User: The target is type II restriction endonuclease subunit M from Clostridiaceae, possibly a single domain of it.

Target sequence: MKYKNLSGKLIDTDKDEVECPWCHKVISKKDIDNDEVYHDGVCNSENDEDWCELMHEDCAEEASEWRKNKYGY

Starting minibinder sequence: SNDFIIHIIMENAKELMKKYSNEELMKMSAEELQKRLLGSVTLNEDGTFLVDGVPQDLSDKEISEVRFFLNAVIRDIKEGKAEEFLKNQ

The structures here are computed models, so every effect on binding is a prediction rather than a measurement.

The first step is E65W with R67L. Binder E65 rests against target W22 and W66, while binder R67 touches target L6, hydrogen-bonds to S7 and forms a salt bridge with E53. What happens?

Reply: Predicted binding is greatly reduced. W65 still meets both tryptophans, but L67 keeps only the contact with target L6. Losing the arginine's polar partners is a likely cost, though the bulk at 65 may also matter. The starting design remains the baseline.

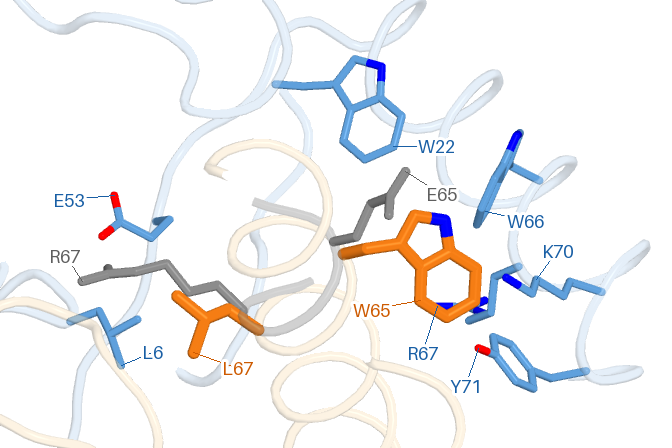
E65W and R67L near target L6, W22, E53 and W66, with old side chains gray, new ones orange and target residues blue. Here and below, any dashes link polar atoms that lie close in one sampled model; a bond that most other predictions lack is treated as absent in the text.

User: What about R67K with F69E? Binder R67 has those same partners, and F69 lies against target R67, Y71 and Y73.

Reply: This pair reduces predicted binding and is dropped. K67 touches target L6 but misses S7 and E53, so positive charge alone seems insufficient. E69 gains a salt bridge to target R67 and a hydrogen bond to Y73, which may not repay the loss of an aromatic ring among tyrosines.

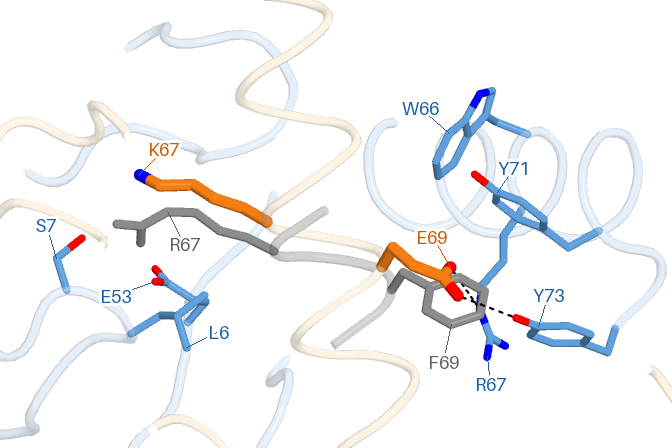
F69E and R67K with target S7, E53, R67, Y71 and Y73.

User: Next come N2S and F68H. Binder N2 grazes target K70, and F68 sits against target D40, M55, A63 and S64.

Reply: Predicted binding is essentially unchanged, so the baseline stays. S2 has no lasting contact, while H68 hydrogen-bonds to target D40 and R67 and touches A63 and W66. The polar bonds may roughly offset the phenylalanine's lost packing.

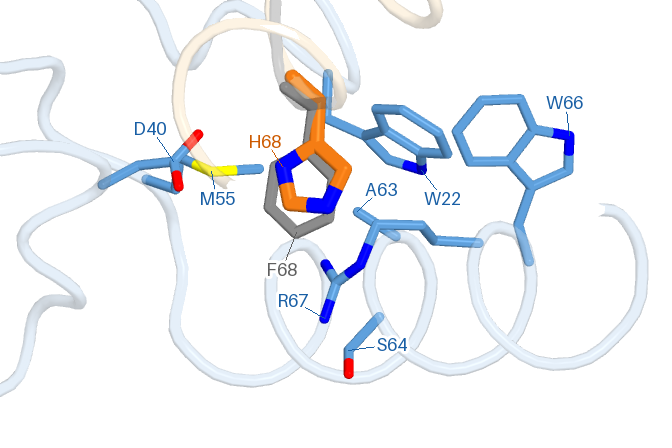
F68H among target D40, M55, A63, W66 and R67.

User: How do S29Y and K61Y fare? Binder S29, in a loop, touches target E49, and K61, in helix 4, leans on target W22.

Reply: Predicted binding is sharply reduced, and neither mutation is kept. The binder cannot be placed reliably on the target, so there are no contacts to explain why.

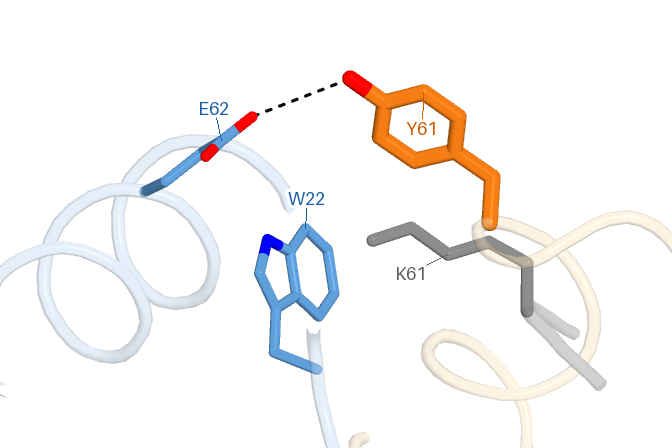
K61Y with target W22 and E62.

User: And K61W with S64N? Binder K61 contacts target W22, and binder S64 hydrogen-bonds to the backbone of target P21.

Reply: The result is reduced predicted binding, leaving the baseline as it is. W61 stays on target W22, while N64 keeps the backbone bond, touches P21 and W22, and adds a hydrogen bond to H24. These contacts don't explain the decline, though larger residues may fit awkwardly against this target loop.

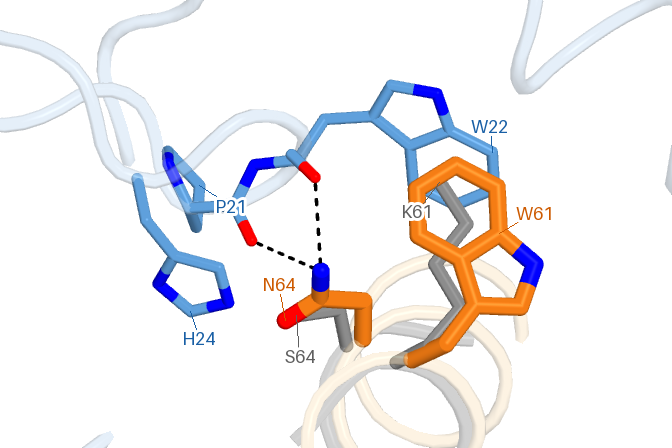
S64N and K61W beside target P21, W22 and H24.

User: Now F68H comes with V73I. Binder F68 touches target D40, M55, A63 and S64, and V73 meets target Y73.

Reply: Predicted binding is improved, and both mutations enter the baseline. H68 again links target D40 and R67, I73 rests on target Y73, and binder F69 now reaches target W66. Since F68H with N2S makes little difference, the larger isoleucine may be what helps, alone or together with the histidine.

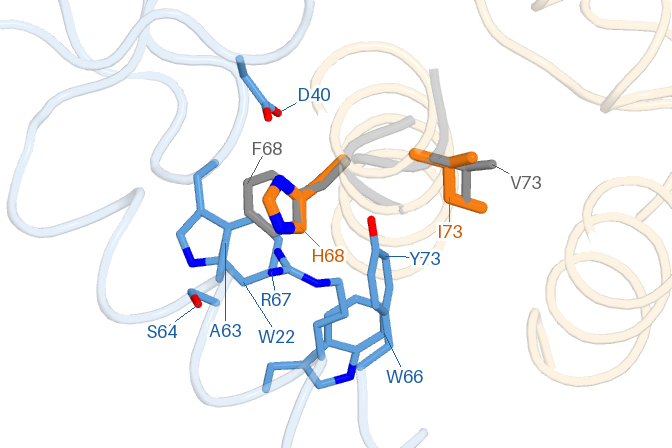
F68H and V73I with target D40, W66, R67 and Y73.

User: What do S64A and N71Q do? Binder S64 bonds to the target P21 backbone, and N71 lies against target L6, D40 and G41.

Reply: They improve predicted binding and are carried forward. A64 nestles against target W22. Q71 keeps the asparagine's neighbors and hydrogen-bonds to the backbones of target D40 and W51. A methyl group beside tryptophan and an amide with longer reach could each contribute.

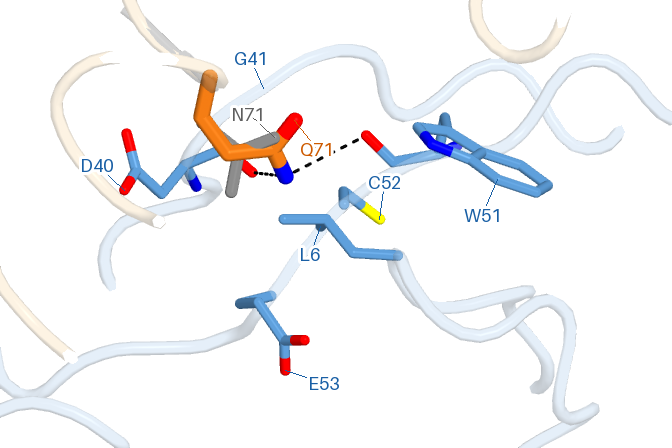
N71Q near target L6, D40, G41 and W51.

User: Consider Q34A with L43I. Binder Q34, in helix 3, lies on target W51 and hydrogen-bonds to it and the L6 backbone. Binder L43, in a strand, touches target L6.

Reply: Predicted binding is reduced, so the pair is left behind. A34 and I43 both contact target W51, but neither engages L6. The glutamine's missing hydrogen bonds are a plausible cause, although the shift at 43 may share the blame.

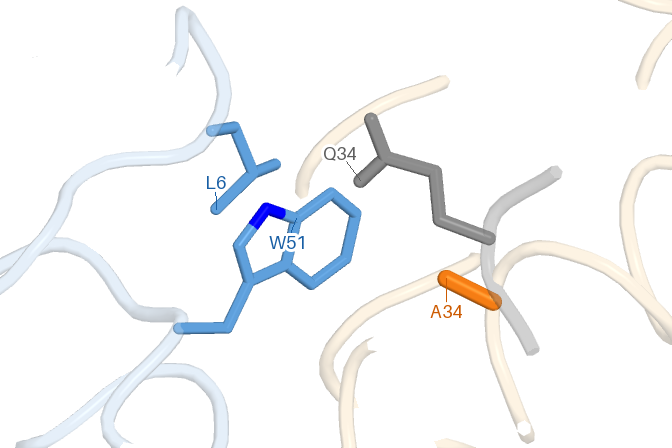
Q34A beside target L6 and W51.

User: What follows from N2G and D76L? Binder N2 only brushes target K70 and Y71, while D76 hydrogen-bonds to target Y73.

Reply: Together they reduce predicted binding, and the baseline holds. Neither new residue keeps a stable contact, and binder A72 also loses its hold on target Y73. Leucine cannot accept a bond from the tyrosine hydroxyl, which may loosen this corner, and glycine could fray helix 1.

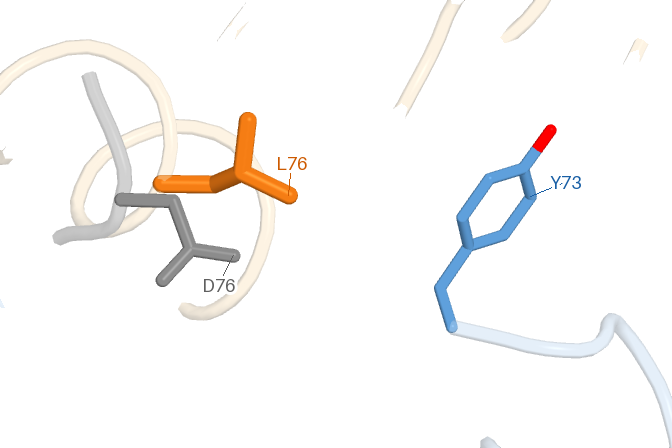
D76L with target Y73.

User: Then M10I with Q71G? Binder M10 contacts target Y71. Binder Q71 touches target L6, D40 and G41 and bonds to the D40 and W51 backbones.

Reply: Predicted binding is improved, making this the new baseline. I10 only skims target Y71. G71 gives up the side-chain bonds but forms a backbone-to-backbone hydrogen bond with target G41, which binder I74 now touches too. Glycine probably lets helix 4 approach this loop more closely, though its effect cannot be separated from that of M10I.

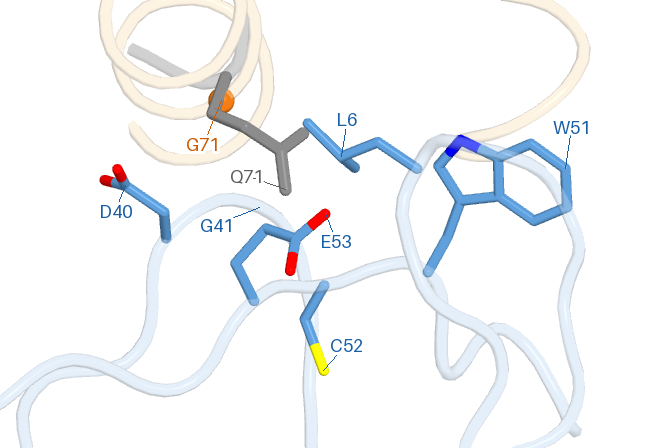
Q71G near target L6, D40, G41 and W51.

User: How about Q34A with A72P? Binder Q34 bonds to target L6 and W51. A72 touches target R67, and its backbone bonds to target Y73.

Reply: Here predicted binding is greatly reduced, and both are discarded. A34 again lacks the hydrogen bonds. P72 keeps the alanine's partners, but binder G71 and I74 lose target G41. Proline has no backbone NH and likely distorts helix 4, adding to any cost of Q34A.

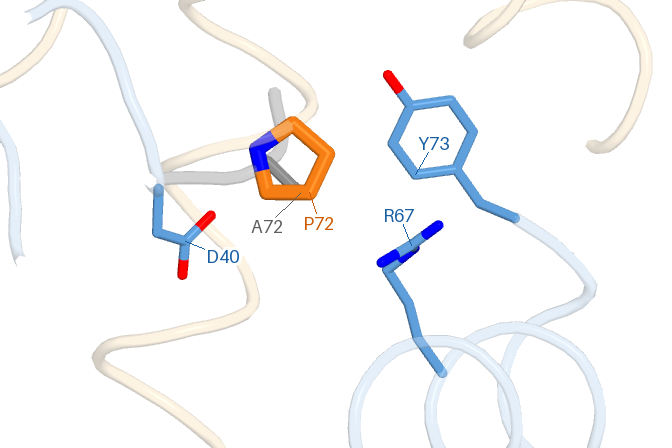
A72P with target D40, R67 and Y73.

User: Take I6L and D60L. Binder I6 sits against target W66 and Y71, and D60 against target H24.

Reply: Predicted binding stays about the same, and neither is adopted. Each leucine keeps its predecessor's partners, suggesting that binder position 6 accepts a similar aliphatic shape and that 60 need not be charged.

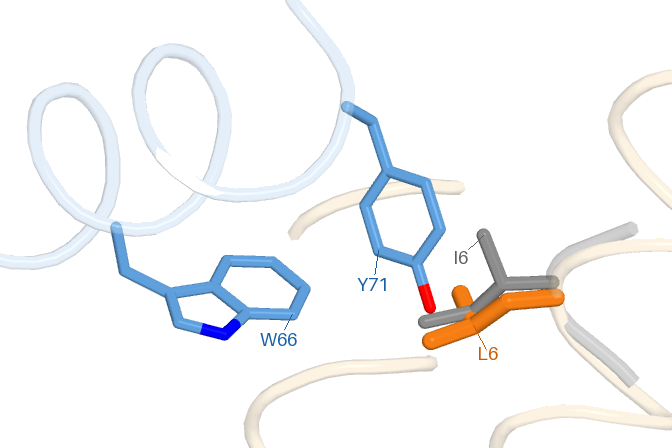
I6L beside target W66 and Y71.

User: What of D60E with I74L? Binder D60 touches target H24, and I74 touches target G41.

Reply: There is no clear change in predicted binding, so the baseline stands. E60 makes only glancing contact with target H24, as does L74 with target L6, G41, V42 and W51. Close packing at these binder positions appears dispensable.

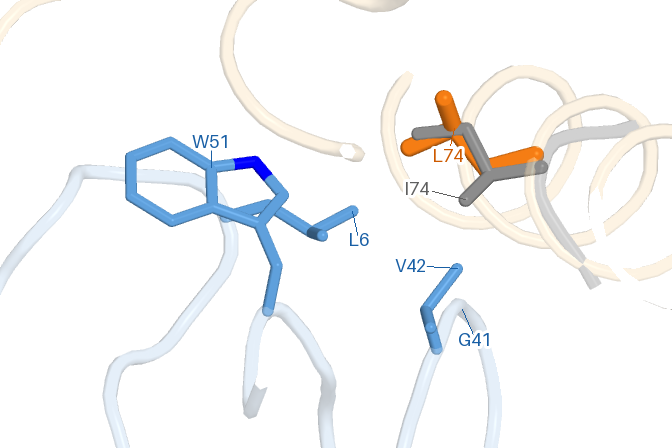
I74L near target L6, G41, V42 and W51.

User: Suppose the step is Q34Y with K61F. Binder Q34 bonds to target W51 and the L6 backbone, and K61 rests on target W22.

Reply: Predicted binding is strongly reduced, and the pair is set aside. Y34 touches both partners but no longer hydrogen-bonds to W51, while F61 stays on W22. Binder L43 loses target L6, and binder R67 loses its bond to target S7. The tyrosine may crowd these neighbors, though an aromatic at 61 also accompanies earlier declines.

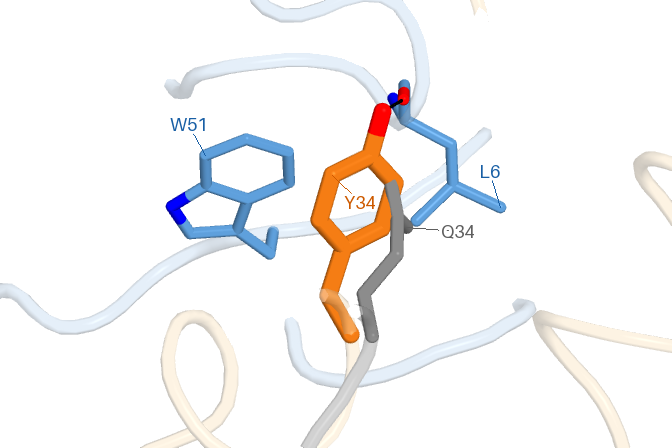
Q34Y with target L6 and W51.

User: And E65Q with E84K? Binder E65 touches target W22 and W66 and hydrogen-bonds to the latter. E84 just grazes target Y73.

Reply: Predicted binding is effectively unchanged, and neither is retained. Q65 loses the hydrogen bond but stays against both tryptophans, so packing may matter more than charge here. K84 comes near the similarly charged target R67 without an evident net penalty.

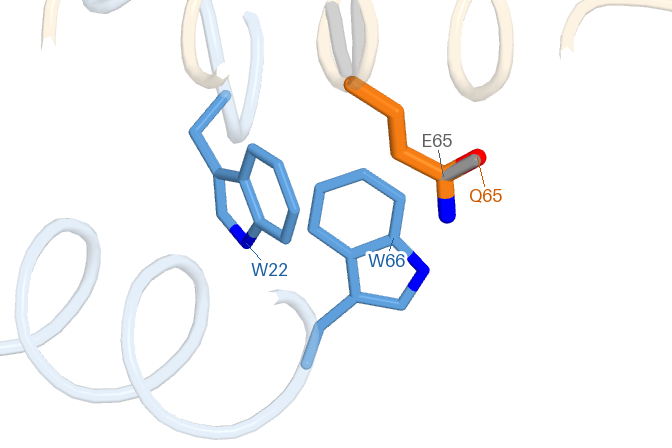
E65Q beside target W22 and W66.

User: What if E65Q is paired with E11K instead? Binder E65 has the same tryptophan contacts, and E11 has no regular partner on the target.

Reply: Again predicted binding holds about level, and the baseline stays. K11 finds no partner either, and Q65 still touches target W22 and W66, supporting the idea that the acid at 65 is optional.

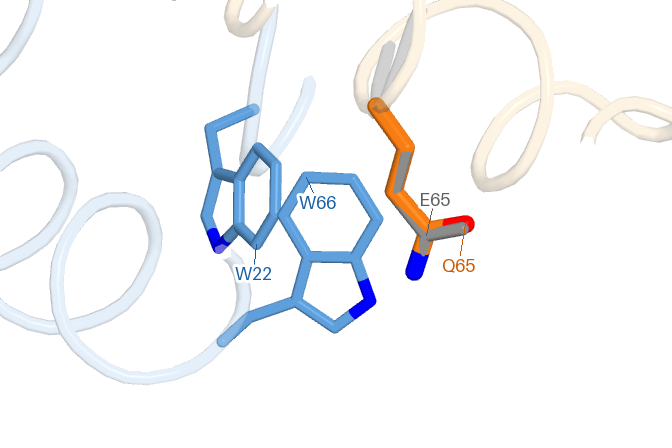
E65Q with target tryptophans W22 and W66.

User: How do L43Q and K78R compare with the baseline? Binder L43 lies against target L6 and S7, and K78 against target V42.

Reply: Predicted binding is reduced, so they are not kept. Q43 hydrogen-bonds to target S7 and the L6 backbone, and R78 keeps V42 while adding a salt bridge to target E49. Binder H68, however, loses target W22. The new polar bonds may not cover the cost of shedding water and giving up leucine's nonpolar contact.

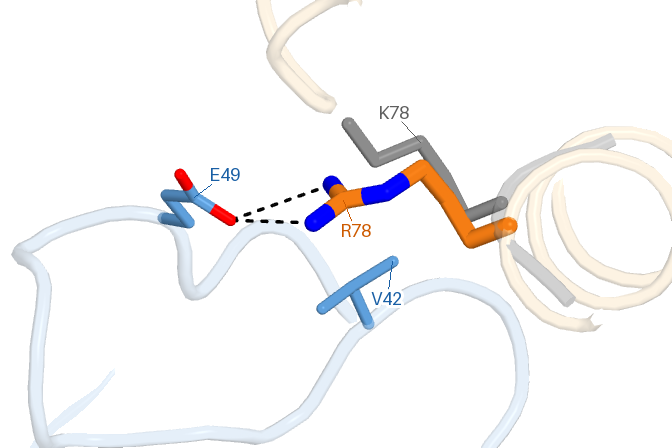
K78R near target V42 and E49.

User: What happens with I6Y and D60N? Binder I6 contacts target W66 and Y71, and D60 contacts target H24.

Reply: Predicted binding is greatly reduced, and the baseline remains. Both new residues keep those partners, but binder D3 and H7 lose target Y71, and binder F69 loses target W66. Because position 60 tolerates other mutations, the likelier cause is the bulky tyrosine displacing its neighbors.

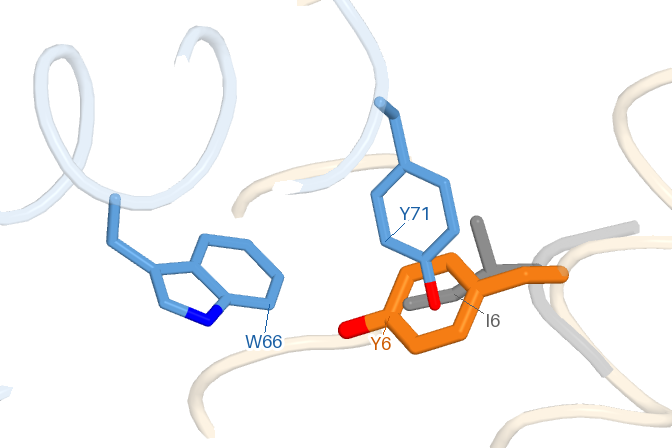
I6Y beside target W66 and Y71.

User: Which design is best overall?

Reply: It is the baseline carrying M10I, S64A, F68H, N71G (by way of glutamine) and V73I. Its predicted binding is greatly improved over the start, and its interface is modeled with confidence.

Final sequence: SNDFIIHIIIENAKELMKKYSNEELMKMSAEELQKRLLGSVTLNEDGTFLVDGVPQDLSDKEIAEVRHFLGAIIRDIKEGKAEEFLKNQ

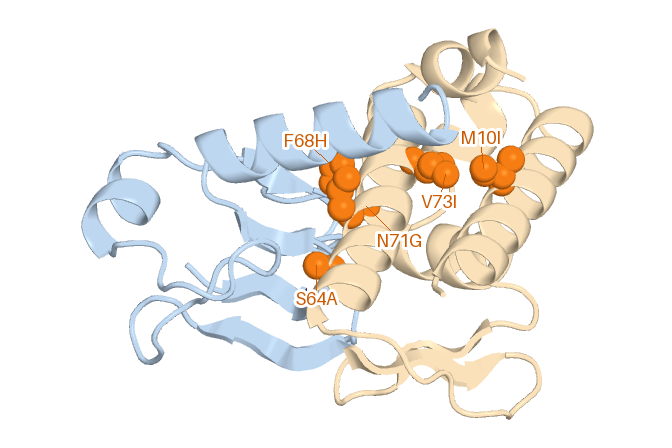
The whole final complex, with the target pale blue, the binder pale orange and side chains that differ from the start as orange spheres.

User: What does this target want from a binder?

Reply: The predictions favor an interface carried by binder helix 4, though paired mutations make each preference an inference. Small residues suit the places where it meets target loops: alanine at 64 against W22 and glycine at 71 against G41. Histidine at 68 links target D40 and R67, and arginine at binder position 67 reaches target S7 and E53. Around target Y73, the favored set is an aromatic at 69, alanine at 72, isoleucine at 73 and a hydrogen-bond acceptor at 76.

On the flanks, the models favor a medium aliphatic residue at binder position 6 against target W66 and Y71, glutamine at 34 for target L6 and W51, and leucine at 43 for target L6 and S7. Binder positions 60, 65 and 74 tolerate conservative changes.

The predictions argue against aromatics at binder positions 6, 34 and 61, proline within helix 4, replacing the arginine at 67, and trading the nonpolar packing at 43 or 69 for extra polar bonds.